Mutating a minibinder against a plasmid stabilization protein

The target is a plasmid stabilization protein from Verrucomicrobiota.

Target sequence: MTPRWEESEFIFCDLQGVARYIRAWNPRAARRFLIAAYDTFEFLAANPGMGRCRVDLGFPEVRSWRVRGFPRHLIFYRELPDRVQILRVLHGARDLPGELSRPSG

Starting binder sequence: MIRFEPFDPEVDTRGLERAANKLPLPPGIRFVVRLIPPDEEDDPSVLVMKAILPDGSSVSELVRVPGENLNARAVAQIEAFIEEVRAKYGPQ

Predicted starting complex, target first:
Amino acid sequence: MTPRWEESEFIFCDLQGVARYIRAWNPRAARRFLIAAYDTFEFLAANPGMGRCRVDLGFPEVRSWRVRGFPRHLIFYRELPDRVQILRVLHGARDLPGELSRPSG
Amino acid sequence: MIRFEPFDPEVDTRGLERAANKLPLPPGIRFVVRLIPPDEEDDPSVLVMKAILPDGSSVSELVRVPGENLNARAVAQIEAFIEEVRAKYGPQ
């Protein structure tokens, strides 16, 4: 297998935070979420053009796609020449423009 | 050394770390492994493996590992990932 995704510096903490929230009341769902997120990253790496362009949020180079089985969580990514870069995993009820604008280190 | 970063800090990876850190690593490439353990006896463990290349970019892979002989099977998957990365991105 030759996966072609890169994770931004935010991804570990994004996933850990969502999983911790879910785990507090449904540990089985927390595991399912983590696996579903990574399965979806692999899908997007193979199908980089499938996500919705988010010009509506002010980020025309950014696309979004729902985490498989967790439709309230969105994966934000951008296409690179030979891979995808997974930028954020965010709950759709959050301040998406604010979260996508956060400076990276 | 291979860095282990489980999402749940209560997951004990020390045995797997000791076994995996016997593997030879290509120079200039750093490796990170995240273990997602099973919830039920029939669930596989899941390894997310990441290689950080010298230019700062990275590549990642997810594999599912059956529960029996977990450490040995997980080490074999980590070794296969390291070899794939070495062959594609390592020095020649």

Every structure and outcome here comes from computational prediction, and none from measurement.

Binder S57, on strand 4, only grazes target E6 and R83. True or false: S57R strengthens predicted binding? False; it is essentially unchanged. The arginine lies against target R83, where repulsion between positive charges may cancel the benefit of closer contact. The starting design remains the reference, meaning the best design so far, on which each step is built and against which it is judged.

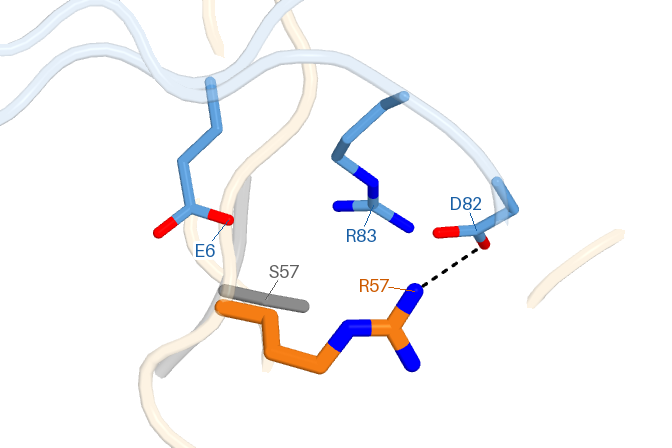
S57R with target E6, D82 and R83, showing the old side chain in gray, the new one in orange and target residues in blue. Throughout, dashed lines are the polar contacts of just the one model drawn; the description keeps to bonds found in a majority of the models.

Binder R64, also on strand 4, forms a salt bridge with target D39. How does R64M fare against the reference? It fares worse in the prediction and is dropped. Methionine merely brushes target I35 and has no charge to offer the aspartate, so the lost salt bridge is the likely cost.

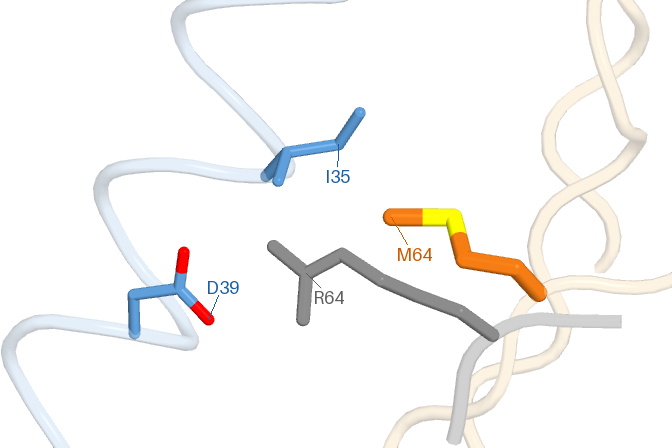
R64M with target I35 and D39.

Binder E61, on strand 4, has only faint contact with target W5. Does E61V hurt or help modelled binding? It helps, and the variant becomes the reference. Valine rests against target T2 and R4, and binder K88 no longer sits close to the like charge of that arginine. A branched side chain well suited to a strand may fit the target's N-terminal segment better, and the reduced repulsion could contribute too.

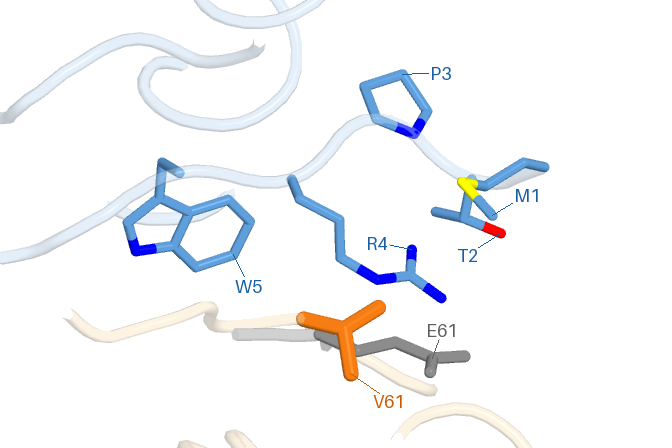
E61V with target M1, T2, P3, R4 and W5.

Binder D39 sits in a loop against target R28 and R31. What impact does D39E have on the bound state? Its computed stability is about the same, and the mutation is not kept. Glutamate retains those neighbours and also reaches target P27. With the negative charge preserved beside the arginines, extra length seems to add little.

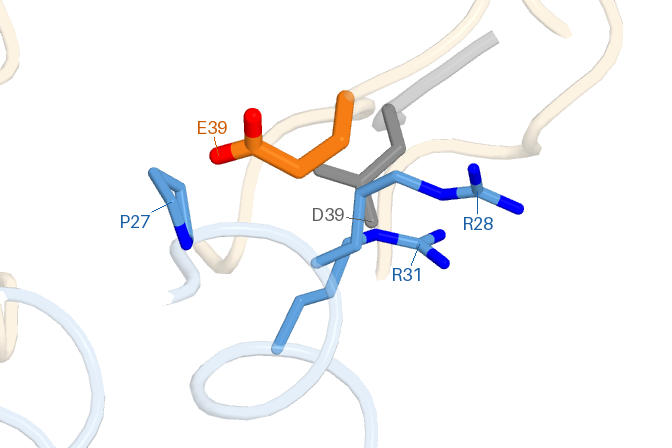
D39E with target P27, R28 and R31.

Binder R34, on strand 2, makes a salt bridge to target E7, leans on target F12 and hydrogen-bonds to target Y38. Would R34F count as an affinity-maturing mutation? No, it sharply erodes predicted affinity and is discarded. Phenylalanine touches target F12 and Y38 but makes neither polar bond. Contacts shift in the binder's loops too, with P44 losing its backbone hydrogen bond to target R31. A bulky, wholly nonpolar ring may fit this partly polar site poorly.

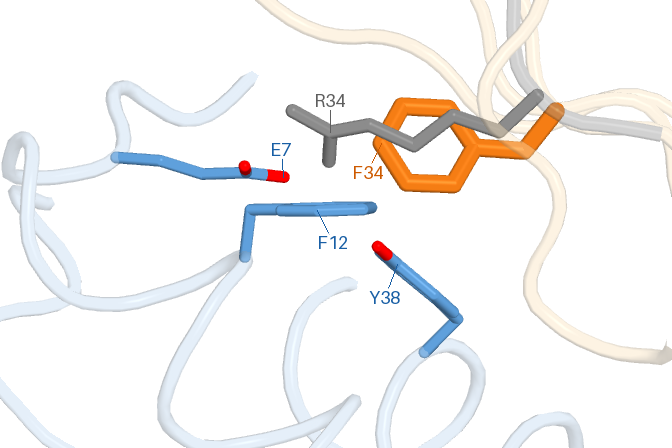
R34F with target E7, F12 and Y38.

Binder P6, in a loop, just skims target F12 and Q16. True or false: P6K strengthens predicted binding? True, and it joins the reference. The backbone of K6 now hydrogen-bonds to target Q16, taking over from binder F7, while binder K50 gains a salt bridge to target E7. Since the new lysine binds through its backbone, the benefit may come from relieving proline's constraint on the loop more than from adding charge.

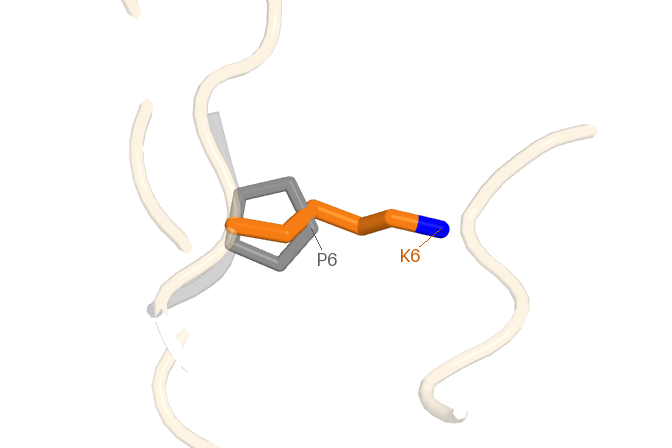
P6K, with no target residue close enough to be drawn.

Binder V61, on strand 4, now rests against target R4. How does the reversal V61E compare with the reference? It is predicted to fare worse, so valine stays. Glutamate scarcely reaches target T2 and W5, and binder L62 loses its contact with that tryptophan. This agrees with the earlier step at this position: a snug fit along the strand seems more useful than an acid, even with a target arginine nearby.

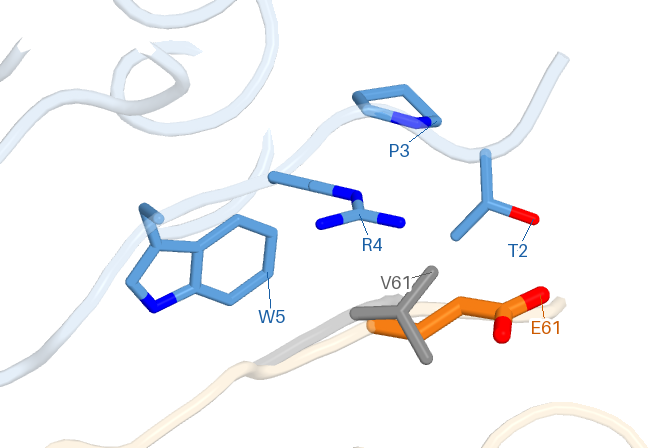
V61E with target T2, P3, R4 and W5.

Binder F7 reaches from its loop into a patch formed by target F12, L15, Q16, L34 and Y38. Binder R34 engages target E7, F12 and Y38, and binder E84, on helix 2, forms a salt bridge with target R4. Does F7V/R34K/E84D hurt or help? It hurts predicted binding greatly, and the reference stands. V7 only grazes target R23 and L34, K34 keeps target Y38 but loses E7 and F12, and D84 preserves the salt bridge. Losing the aromatic ring is a plausible cause, though this step cannot separate the mutations.

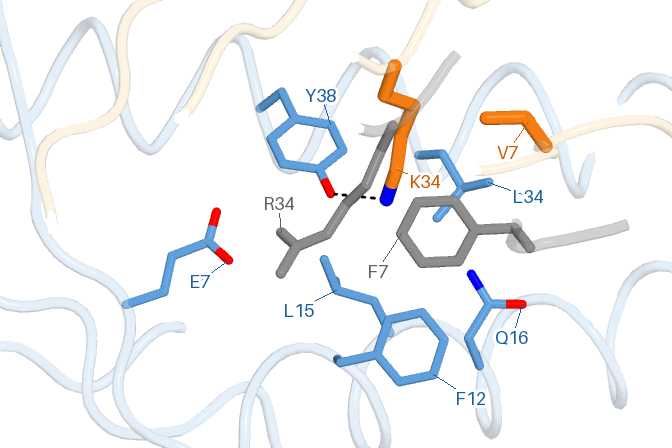
F7V and R34K with target E7, F12, L15, Q16, L34 and Y38.

Binder S45, on strand 3, has no lasting target contact. On strand 4, binder S58 lightly touches target W5, E6 and E7, and binder L62 lies against target W5 and Y38. How does S45G/S58N/L62K affect the bound state? The modelled complex is stabilised, and all three mutations enter the reference. K62 keeps the aromatic neighbours and adds salt bridges to target D39 and E42. N58 meets target E6 and hydrogen-bonds to the backbone of target E7, while G45 brushes target R31. Lysine's hydrocarbon stem and charged tip appear to suit rings bordered by acids, but the gain belongs to the set.

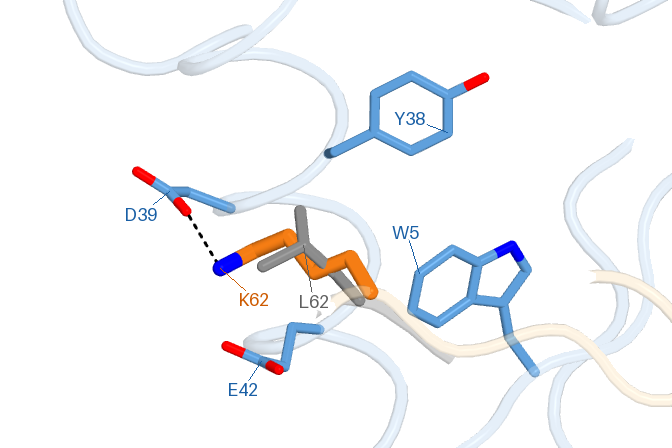
L62K with target W5, Y38, D39 and E42.

Binder R34 still bonds to target E7 and Y38 while touching target F12. Would R34H mature affinity? No, predicted affinity stays about flat, and arginine is retained. Histidine keeps the F12 contact without either polar bond, while binder I36 gains contact with target R31 and binder S60 with target E7. Those bonds therefore seem dispensable in this reference, and their loss alone may not explain R34F. Histidine's smaller, more polar ring could be easier to accommodate, although the two mutations are tested in different backgrounds.

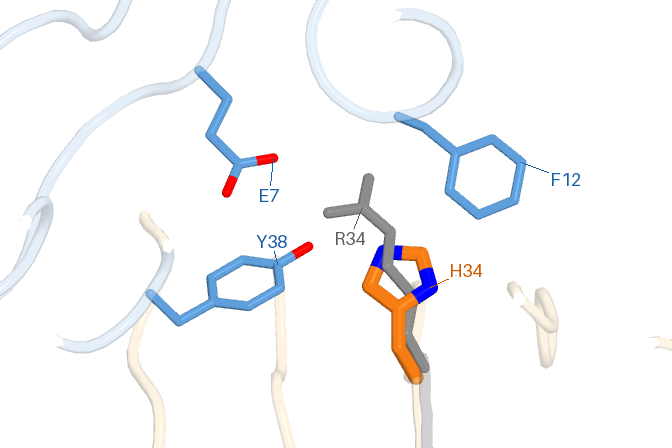
R34H with target E7, F12 and Y38.

Binder D39 pairs with target R28 and touches target R31, and binder E84 pairs with target R4. Binder S60, on strand 4, lies against target W5, their backbones joined by a hydrogen bond. True or false: D39W/S60L/E84D strengthens binding? False; computed binding hardly changes, and the set is not kept. W39 covers target P27, R28 and R31, L60 keeps the backbone bond while reaching target E6 and E7, and D84 holds its pairing. The added contact may be offset by salt bridges lost at binder positions 39 and 43.

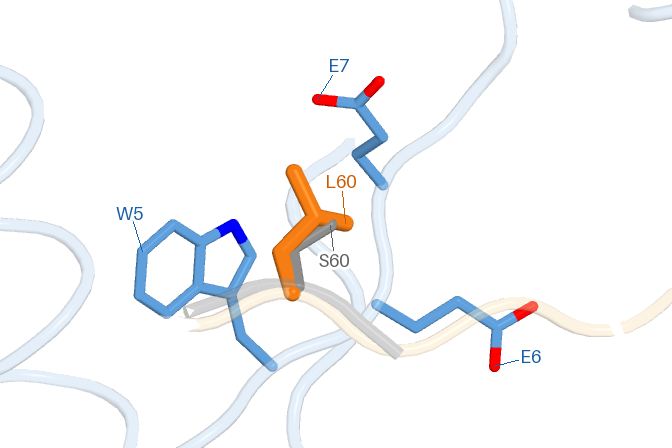
S60L with target W5, E6 and E7.

Binder P38, in a loop, makes glancing contact with target R31. How does P38H fare against the reference? The prediction puts them about level, so proline stays. Histidine engages the arginine just as faintly, which suggests that this side chain contributes little to the interface.

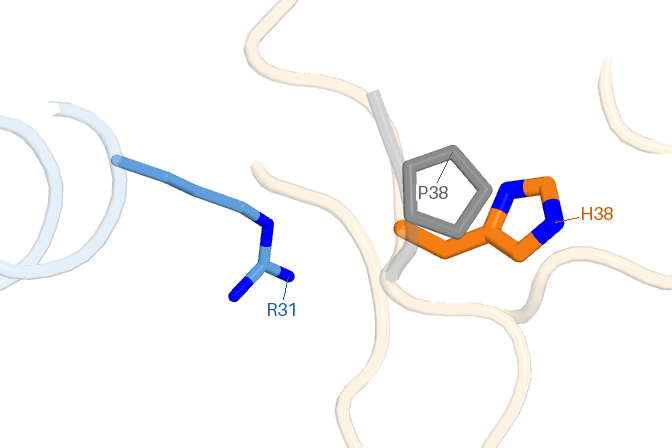
P38H with target R31.

Binder K50, on strand 3, lies against target E7 and forms a salt bridge with it. Does K50R hurt or help predicted binding? Neither, and lysine remains. Arginine makes the same salt bridge, so one positive side chain apparently substitutes for the other.

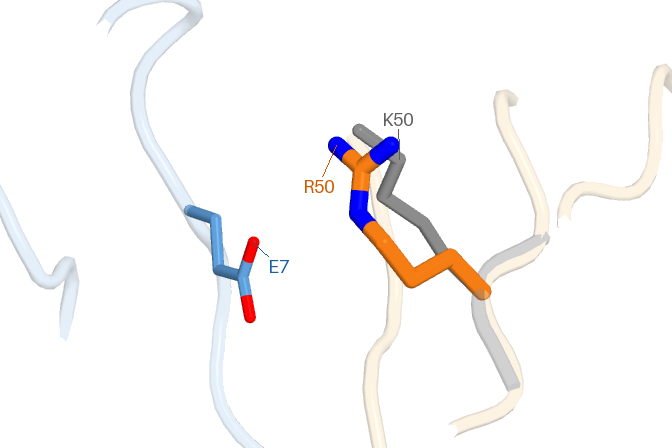
K50R with target E7.

In the binder's loops, D8 touches target R23 and D39 meets target R28 and R31. Binder K62 spans target W5, Y38, D39 and E42. What does D8N/D39E/K62R do to the bound state? Its modelled stability is essentially unaltered, and the reference holds. N8 stays beside target R23, E39 keeps the salt bridge to target R28, and R62 still pairs with both target acids. These conservative mutations seem to preserve most of the chemistry, although binder D43 loses its salt bridge to target R31.

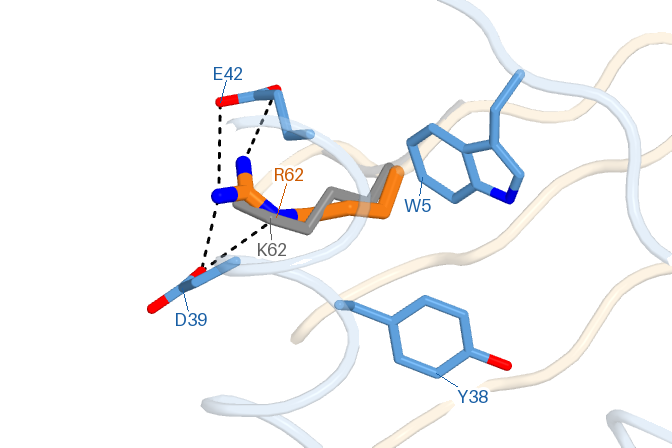
K62R with target W5, Y38, D39 and E42.

Binder D8 rests on target R23, binder G45 skims target R31, and binder S60 bonds to the backbone of target W5. Would D8Q/G45D/S60H be affinity-maturing? No, it erodes expected affinity and is set aside. Q8 keeps its neighbour, D45 finds no stable partner, and H60 retains the backbone bond while adding a hydrogen bond to target E7. However, binder K50 loses its salt bridge to E7, and binder I36 loses contact with target L34. Histidine may compete for the glutamate, or aspartate may fit poorly in place of glycine, but neither effect is isolated.

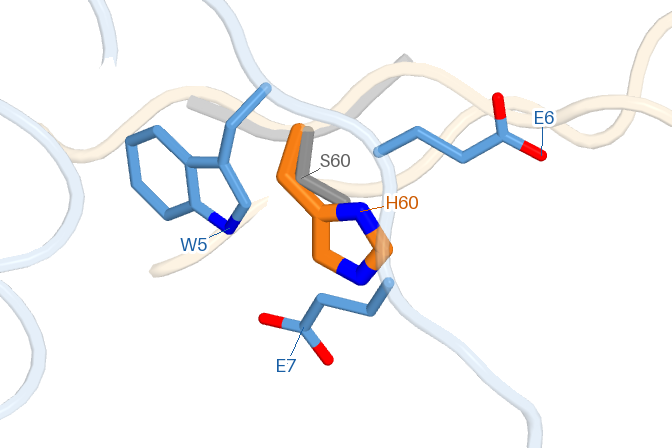
S60H with target W5, E6 and E7.

Binder P44, in a loop, hydrogen-bonds through its backbone to target R31. True or false: P44Y strengthens predicted binding? False; it stays much the same, and proline is kept. Tyrosine preserves the bond and adds contact with target I35, while salt bridges reshuffle among the binder's nearby acids. A backbone bond need not depend on the side chain, which may explain the tolerance.

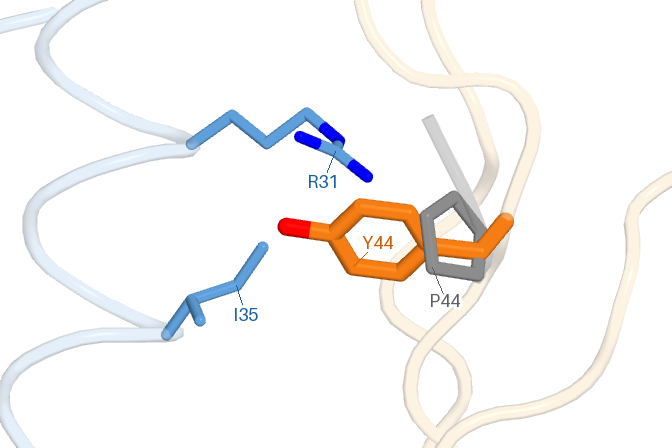
P44Y with target R31 and I35.

Binder V48, on strand 3, sits against target Y38. How does V48F compare with the reference? It fares about equally in the prediction and is not carried forward. The larger ring reaches target W5 and E7 as well as Y38, and binder V46 also comes to touch Y38. The contacts do not explain why this brings no gain.

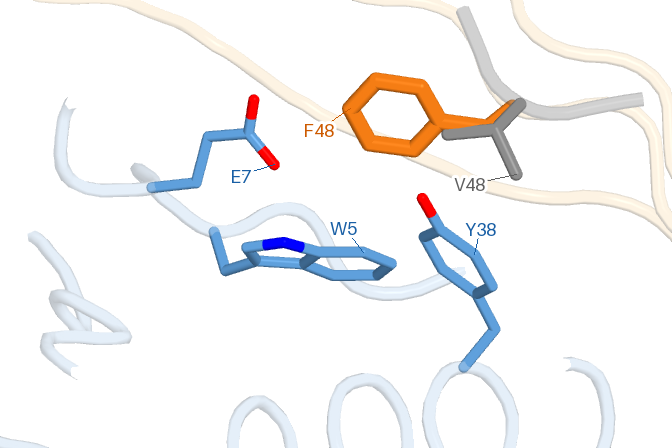
V48F with target W5, E7 and Y38.

Binder F7 nestles among target F12, L15, Q16, L34 and Y38, with a backbone hydrogen bond to target R23. Binder D43 pairs with target R31, and binder N58 engages target E6 and the E7 backbone. Does F7V/D43F/N58D hurt or help? It hurts modelled binding severely and is rejected. V7 loses target Y38 and the R23 bond, F43 trades the salt bridge for a backbone hydrogen bond, and D58 keeps its contacts but puts a negative charge beside target E6. Both sets containing F7V do far worse, which points toward the missing ring, though the other mutations may share the blame.

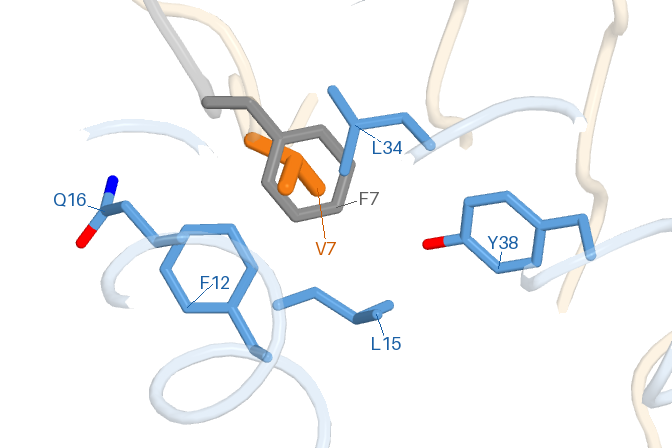
F7V with target F12, L15, Q16, L34 and Y38.

Binder K50 still forms its salt bridge with target E7. What is the impact of K50H on the bound state? Its predicted stability is about unchanged, and the reference stays. Histidine hardly reaches the glutamate, while binder S60 gains contact with it. The salt bridge thus appears optional, and its loss alone is unlikely to explain the decline with D8Q/G45D/S60H.

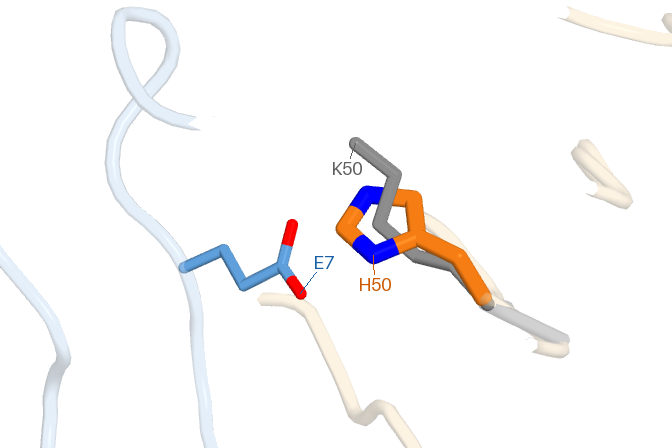
K50H with target E7.

The best design overall carries P6K/S45G/S58N/E61V/L62K. It ranks far above the starting design, and its interface is predicted with confidence.

Final binder sequence: MIRFEKFDPEVDTRGLERAANKLPLPPGIRFVVRLIPPDEEDDPGVLVMKAILPDGSNVSVKVRVPGENLNARAVAQIEAFIEEVRAKYGPQ

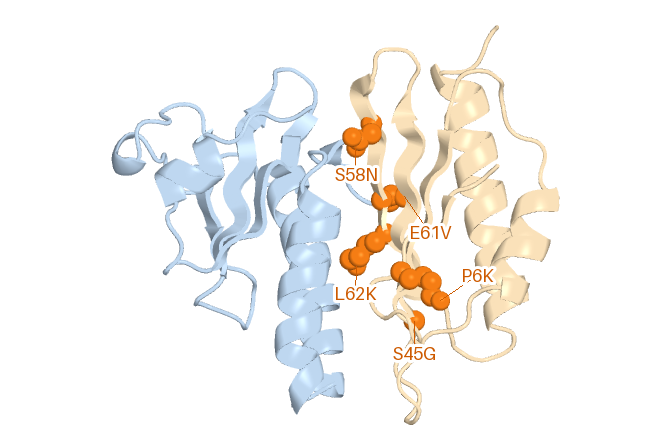
The final complex, with the target in pale blue, the binder in pale orange and side chains that differ from the start as orange spheres.

Against this target, the predictions favor a binder whose strand 4 fits closely along the target's N-terminal segment. That means a backbone hydrogen bond from binder position 60 to target W5, and valine over glutamate at binder 61. They also favor positive side chains facing target D39 and E42: arginine at binder 64, and lysine or arginine at 62. The support for binder K62 is shared with G45 and N58, which arrive in the same step.

The largely hydrophobic patch around target F12, L15, L34 and Y38 appears to want a large side chain such as phenylalanine at binder 7, although that position is never varied alone. Beside it, binder 34 accepts arginine or histidine. The acidic binder loop facing target R28 and R31 tolerates the substitutions tried at 38, 39 and 44, as does strand 3 at 48 and 50, but extra bulk there brings no predicted gain.

The predictions argue against phenylalanine at binder 34, glutamate at 61 and methionine at 64. Less certainly, because the evidence comes from combined mutations, they also discourage shrinking binder F7 or placing an acid at binder 58, next to target E6.